Side-chain substitutions in a minibinder against a Curtobacterium winged-helix protein

The starting design was a 65-residue, three-helix minibinder whose position on the target could not be modelled with confidence. The target was a winged helix-turn-helix DNA-binding protein from an unclassified Curtobacterium.

Target sequence: MIRRHSKKALSLTDPSNLTPSLDALASLAKLPAAKIVRYLVEHPNSYYGQIQEATEIPTASVTRYLQDLEANGIITGDLPVDARRGRSVRYSVQADYITATLERIRAELLDGE

Starting binder: QSYSLSEIERMVREFVRELVEEDSDYSREEIQGLALYFFQQMFPGVPESEARALIDQVIDRVENQ

Co-folded model of the target and the binder:
Amino acid sequence: MIRRHSKKALSLTDPSNLTPSLDALASLAKLPAAKIVRYLVEHPNSYYGQIQEATEIPTASVTRYLQDLEANGIITGDLPVDARRGRSVRYSVQADYITATLERIRAELLDGE
Amino acid sequence: QSYSLSEIERMVREFVRELVEEDSDYSREEIQGLALYFFQQMFPGVPESEARALIDQVIDRVENQ
Repeated sequence: MIRRHSKKALSLTDPSNLTPSLDALASLAKLPAAKIVRYLVEHPNSYYGQIQEATEIPTASVTRYLQDLEANGIITGDLPVDARRGRSVRYSVQADYITATLERIRAELLDGE
Repeated sequence: QSYSLSEIERMVREFVRELVEEDSDYSREEIQGLALYFFQQMFPGVPESEARALIDQVIDRVENQ
């Protein structure tokens, strides 16, 4: 059964609820970032050094990708920022957030919801 | 693992040099932010104000070589 649906125009001048989802997608849409996320799916709760060693991404680059992925909620550390003193952080993937983000983008762009 | 101050300075200098010497046109503010993130992952026991001061000193030295 094929349904016609009303398209909602995506306003590029209106910083809507979709902007954080698009930023999160952009953080993932680079091969090195995807490599980091795939590693963390296979090896949850890994440290910075383990990620860098396994992915072989140069130190400055892996730092940029990790910072961006964390800032956009794709990965998270197991310690709050104020509890990281003297302790190394372990990273894990926010899988439910990724799924919800991708579905929100899909729904808005294809279904107009 | 604990690091001496000279080891910390060297590691931060190598990180900043890598950023400056790659093909990126990073502003000073961008270098500071990335270096601080790196610093906090590697040396989490150092207060942020001290990390920022060291990073600024390192950036100045790298830009003067």

All structures and binding effects here were computed, not measured, and may be mistaken. Each step modified the incumbent, meaning the best design up to that point. Residues belong to the binder unless assigned to the target.

Step 1. When p.Phe15Ser + p.Tyr37Arg + p.Phe38His + p.Gln41Tyr was introduced, the predicted verdict for binding was impairment. Three aromatic residues on helices 1 and 2 became more polar, and a glutamine became aromatic. Neither design had a reliable placement, so contacts could not explain the loss.

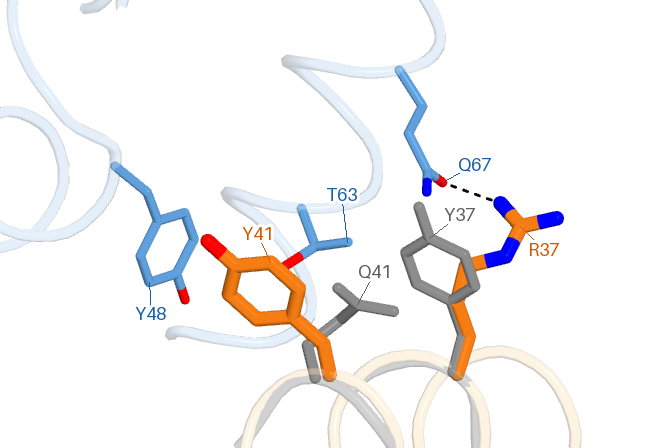
Substitutions p.Tyr37Arg + p.Gln41Tyr near target Tyr48, Thr63 and Gln67, with the old binder laid onto the new pose (old side chains gray, new ones orange, target residues blue). Only one of the repeated predictions is pictured each time, with dashes for its possible hydrogen bonds; a bond that most other predictions lack is treated as absent in the text.

Step 2. The p.Leu34Ile mutant was expected to bind about as well as the incumbent. This helix 2 substitution kept size and hydrophobicity while moving the side-chain branch. The binding mode remained unresolved, and the starting design stayed in place.

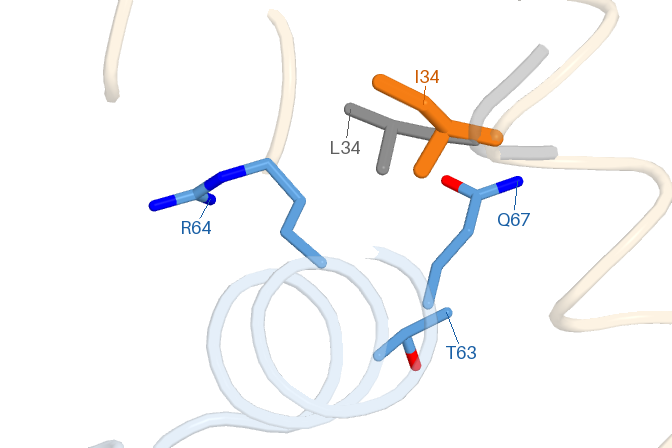
Substitution p.Leu34Ile beside target Thr63, Arg64 and Gln67.

Step 3. Variant p.Glu18Asp + p.Tyr26Phe + p.Phe38Leu + p.Met42Leu had lower predicted affinity than the incumbent. It shortened an acid on helix 1, removed a loop hydroxyl and put two leucines on helix 2. With no dependable pose, the cause stayed unknown.

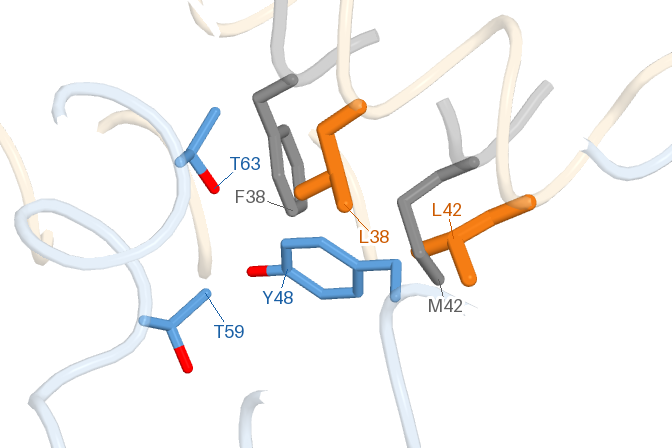
Substitutions p.Phe38Leu + p.Met42Leu near target Tyr48, Thr59 and Thr63.

Step 4. With p.Phe38Tyr + p.Gln40Arg, the computed verdict was improvement, and this variant became the incumbent. The binder now had a defined position. On helix 2, Tyr38 lay against target Tyr48 and Thr59, while Arg40 only grazed target Val81 and Arg84. A ring with a polar tip plausibly suited those hydroxyl-bearing neighbours, but neither substitution was tested alone.

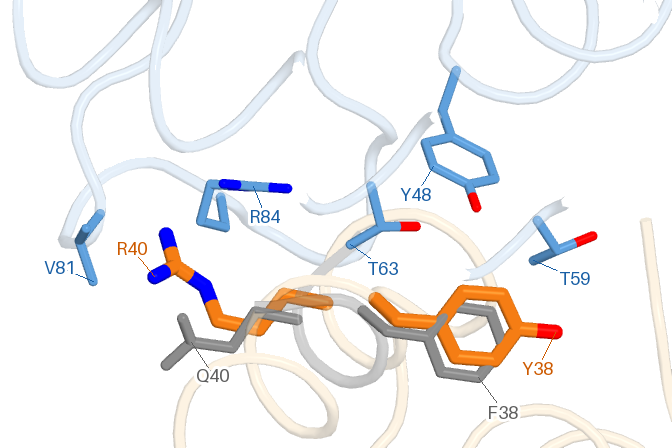
Substitutions p.Phe38Tyr + p.Gln40Arg with target Tyr48, Thr59, Val81 and Arg84.

Step 5. The p.Phe15Val + p.Tyr37Arg mutant was predicted to bind far less avidly than the incumbent. Phe15, on helix 1, had covered target Thr59, Ala60 and Thr63. Tyr37, on helix 2, had rested on target Thr63, Leu66 and Gln67 and hydrogen-bonded to target Glu70 and Tyr91. With both rings gone the pose became uncertain, and either loss could have been responsible.

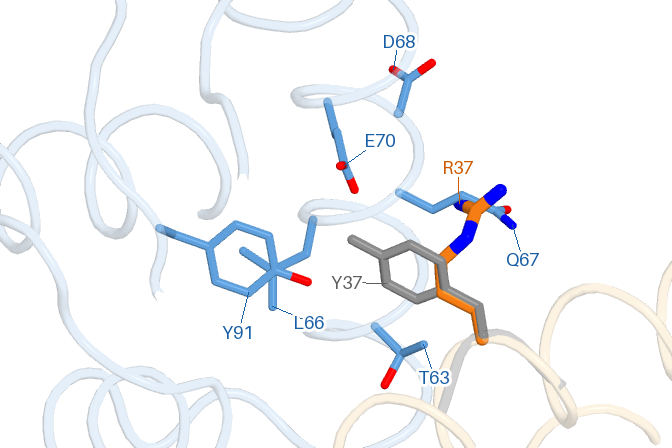
Substitution p.Tyr37Arg overlaid on the earlier pose, near target Leu66, Gln67, Glu70 and Tyr91.

Step 6. Variant p.Phe15Ile + p.Tyr37Phe had much lower predicted affinity and no settled placement. Phenylalanine kept the ring at 37 but lacked the hydroxyl for bonding to target Glu70 and Tyr91. Isoleucine kept position 15 hydrophobic but offered no flat face. The two effects could not be separated.

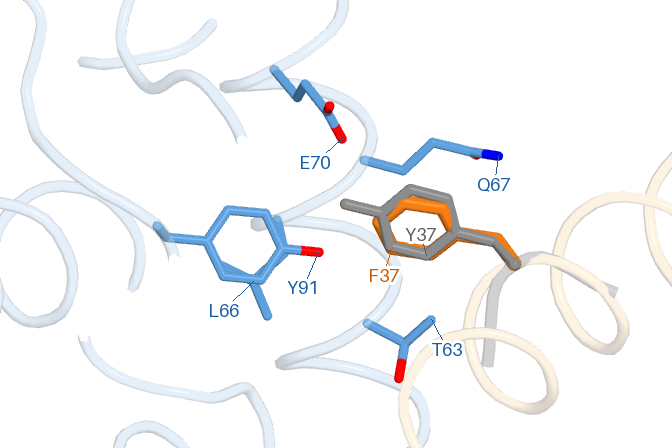
Substitution p.Tyr37Phe overlaid on the earlier pose, near target Thr63, Glu70 and Tyr91.

Step 7. When p.Phe15Leu was introduced alone, the predicted verdict was severe impairment. The model could no longer place the binder reliably, so hydrophobicity at 15 was apparently not enough. The small side chains of target Thr59, Ala60 and Thr63 probably formed a shallow surface that a broad ring covered better than a branched chain.

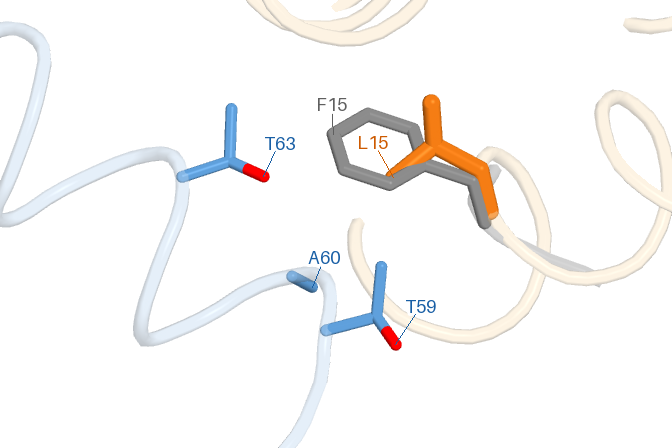
Substitution p.Phe15Leu overlaid on the earlier pose, beside target Thr59, Ala60 and Thr63.

Step 8. The p.Tyr26Gln + p.Gln41Phe mutant was expected to bind less avidly than the incumbent. Tyr26, in a loop, had hydrogen-bonded to target Arg64. Gln41, on helix 2, had touched target Tyr48 and hydrogen-bonded to target Tyr91, a bond that a phenylalanine side chain could not make. That may have mattered, but the variant's uncertain pose left both substitutions suspect.

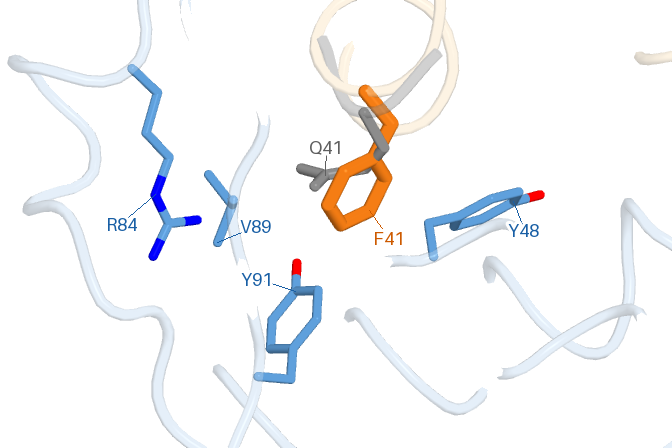
Substitution p.Gln41Phe among target Tyr48, Arg84, Val89 and Tyr91.

Step 9. Variant p.Phe15Met + p.Glu18Ile + p.Tyr38Phe + p.Gln41Thr had far lower computed affinity and no trustworthy pose. Glu18, on helix 1, had lain against target Ala60 and hydrogen-bonded to its backbone, which an isoleucine side chain could not do. The Phe15 ring, Tyr38 hydroxyl and Gln41 amide went too, so this was no clean test of reversing position 38.

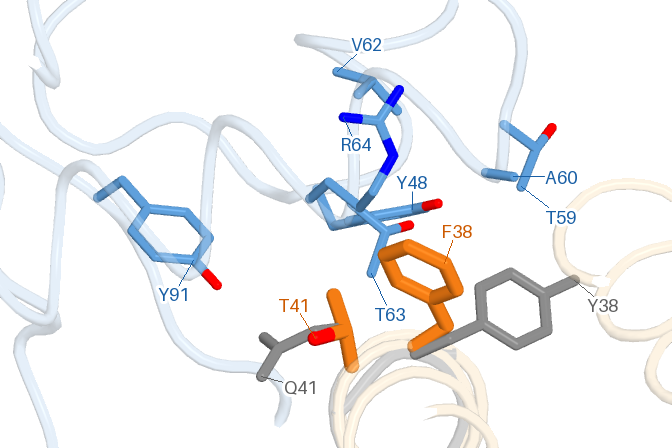
Substitutions p.Tyr38Phe + p.Gln41Thr overlaid on the earlier pose, near target Tyr48, Thr59 and Tyr91.

Step 10. With p.Phe15Leu + p.Val20Leu + p.Glu22Gln + p.Tyr37Phe, the modelled verdict was severe impairment, and the placement was lost. On helix 1, Val20 had made no lasting target contact, whereas Glu22 had a hydrogen bond to target Ser61 and a salt bridge to target Arg64. Leu15 alone had already caused a large drop, so little could be learned about its companions.

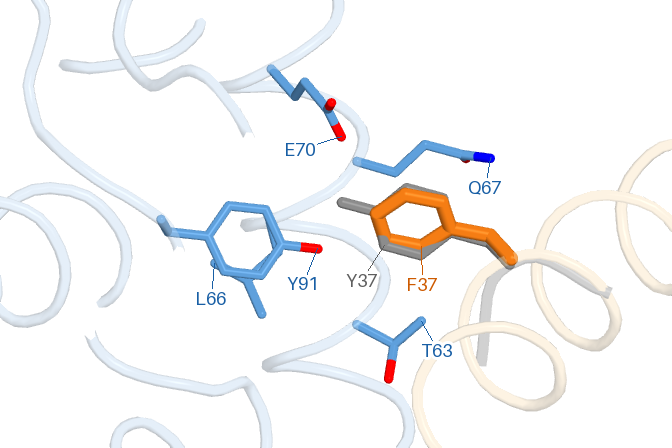
Substitution p.Tyr37Phe overlaid on the earlier pose, beside target Leu66, Glu70 and Tyr91.

Step 11. The p.Leu34Tyr + p.Tyr37Leu mutant was predicted to bind less avidly than the incumbent. Leu34 had leaned on target Arg64, and a tyrosine there may have been too bulky. Leu37 could not supply Tyr37's hydrogen bonds. The binder's position became unclear even with Phe15 intact, suggesting that this part of helix 2 also mattered.

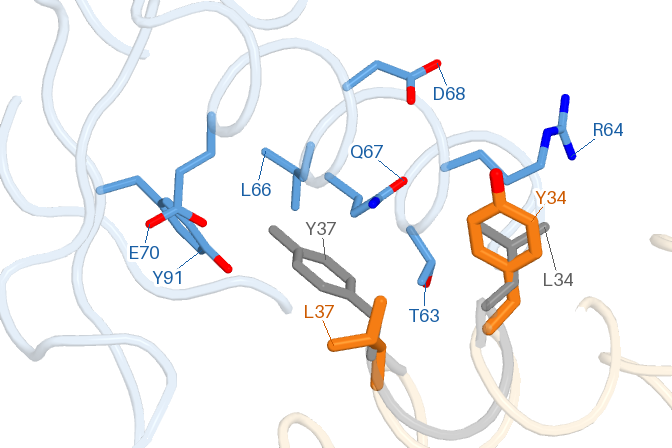
Substitutions p.Leu34Tyr + p.Tyr37Leu facing target Arg64, Gln67, Glu70 and Tyr91.

Step 12. Variant p.Glu22Gln had predicted affinity similar to the incumbent's and was not carried forward. The neutral amide kept the hydrogen bond to target Ser61 but lost the salt bridge to target Arg64. That charge pair apparently added little, as is common when water competes for both partners.

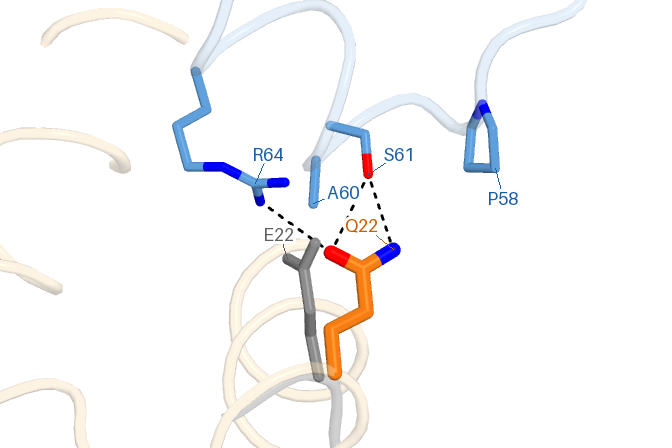
Substitution p.Glu22Gln beside target Ser61 and Arg64.

Step 13. When p.Glu22Gln + p.Leu34Arg was introduced, the predicted verdict was impairment, and no firm pose emerged. Because Gln22 alone had been tolerated, Arg34 was the likelier cause. It replaced a hydrophobic contact with target Arg64 by a like charge, just as the nearby acid at 22 was removed.

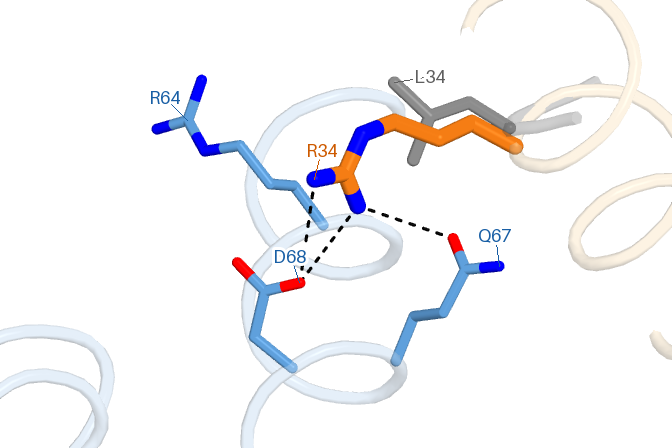
Substitution p.Leu34Arg near target Arg64, Gln67 and Asp68.

Step 14. The p.Phe15Met mutant was expected to bind much less avidly than the incumbent. Methionine is hydrophobic and flexible, yet it did not sustain a clear pose. Together with the leucine result, this suggested that target Thr59, Ala60 and Thr63 favoured a rigid, flat partner.

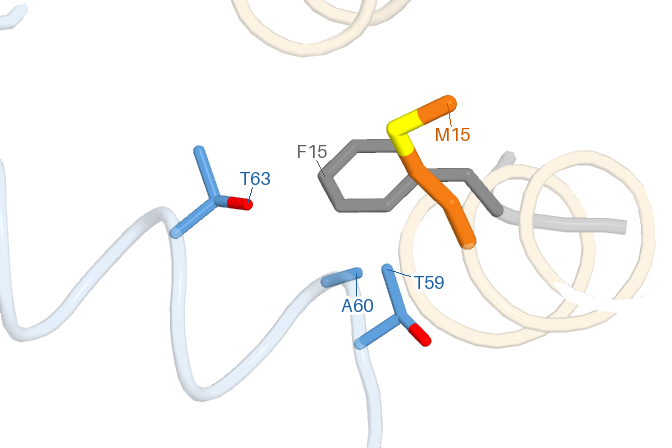
Substitution p.Phe15Met beside target Thr59, Ala60 and Thr63.

Step 15. Variant p.Tyr38Val + p.Arg40Thr had far lower modelled affinity and could not be placed with confidence. Valine probably fell short of target Tyr48 and Thr59, while Arg40 had little contact to lose. Both new residues were also beta-branched and may have weakened helix 2, so the ring's contribution was not isolated.

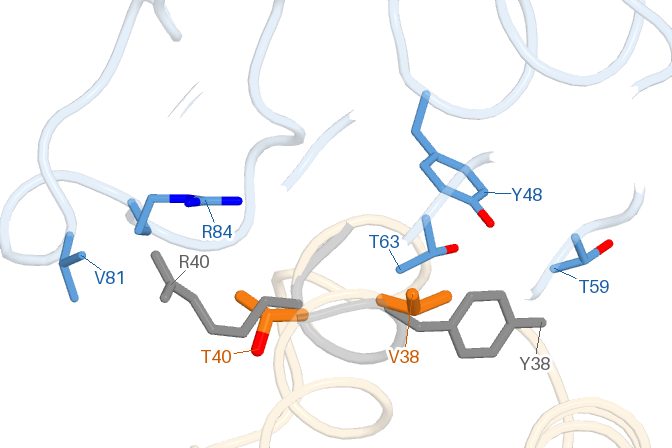
Substitutions p.Tyr38Val + p.Arg40Thr overlaid on the earlier pose, near target Tyr48, Thr59, Val81 and Arg84.

Step 16. With p.Gln41Asn, the predicted verdict was a large improvement, and the variant became the incumbent. Asn41 kept the packing against target Tyr48 and the hydrogen bond to target Tyr91, and gained a backbone hydrogen bond with target Ser88. Shortening the side chain by one methylene, while keeping its amide, probably let helix 2 settle closer to that target loop.

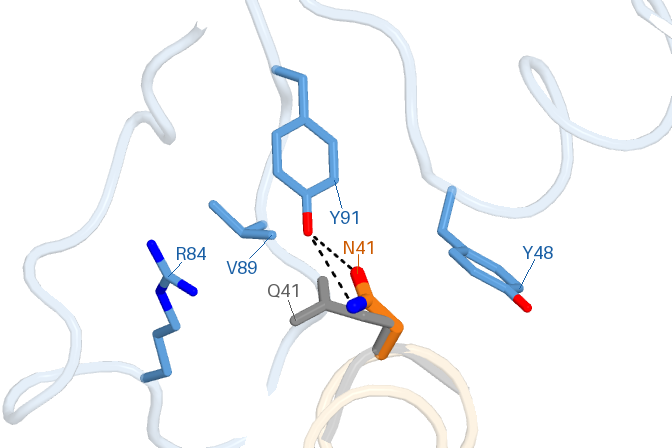
Substitution p.Gln41Asn among target Tyr48, Arg84, Val89 and Tyr91.

Step 17. The p.Tyr26Asn + p.Glu29Ala + p.Gly33Ser + p.Glu48Asp mutant was predicted to bind more avidly than the incumbent and replaced it. On helix 2, Gly33 had only brushed target Gln67, whereas Ser33 hydrogen-bonded to it. Asn26 gave up Tyr26's hydrogen bond to target Arg64 and kept only a faint contact. Binder positions 29 (helix 2) and 48 (helix 3) made no persistent target contact before or after. The serine bond was a plausible source of the gain, but was not tested separately.

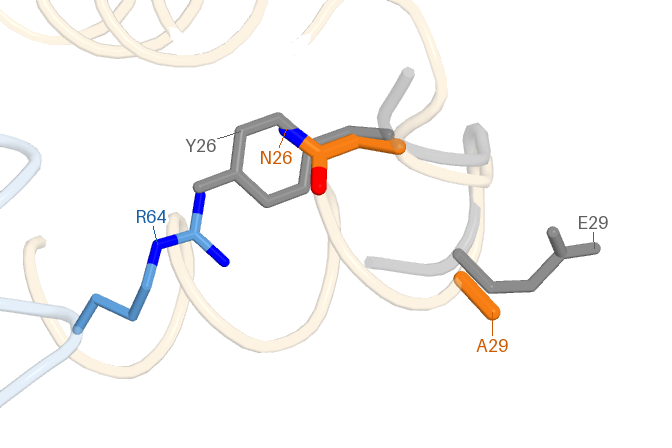
Substitutions p.Tyr26Asn + p.Glu29Ala shown with target Arg64.

The best design overall came from step 17 and carried p.Tyr26Asn + p.Glu29Ala + p.Gly33Ser + p.Phe38Tyr + p.Gln40Arg + p.Gln41Asn + p.Glu48Asp. Its interface was modelled with confidence, and its predicted binding was far better than that of the start.

Final binder: QSYSLSEIERMVREFVRELVEEDSDNSRAEIQSLALYYFRNMFPGVPDSEARALIDQVIDRVENQ

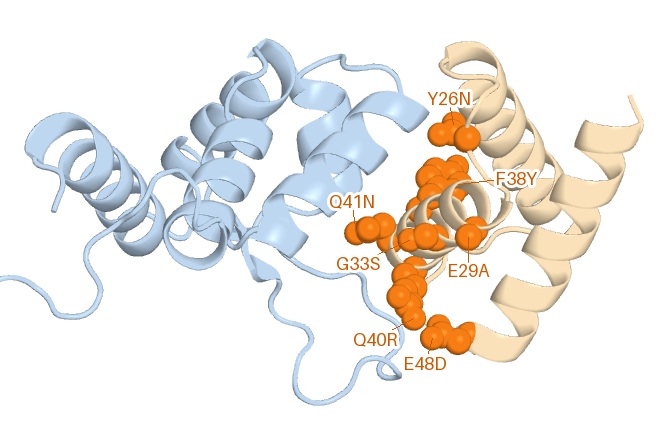
The final complex, with the target pale blue, the binder pale orange and side chains differing from the start as orange spheres.

The predictions favoured two binder helices laid across the target helix bearing Thr59 to Glu70. On helix 1, the clearest preference was for phenylalanine at 15, over target Thr59, Ala60 and Thr63. Glu18 and Leu19 met target Ala60, and either an acid or an amide at 22 could bond to target Ser61.

On helix 2, the strongest evidence favoured the short amide of Asn41, by target Tyr48, Ser88 and Tyr91. Tyr37 combined packing with hydrogen bonds to target Glu70, Tyr91 and the Leu66 backbone, while Tyr38 covered target Tyr48 and Thr59, although neither tyrosine was varied alone. The favoured design also had a small polar residue at 33 for target Gln67 and a medium-sized hydrophobic one at 34 against target Thr63, Arg64 and Gln67. Met42 added packing with target Tyr48, and Pro44 with target Arg87 and Ser88.

Above all, the predictions argued against aliphatic replacements for Phe15. More tentatively, they disfavoured positive charge or extra bulk at 34, giving up either interface tyrosine, and losing the amide at 41.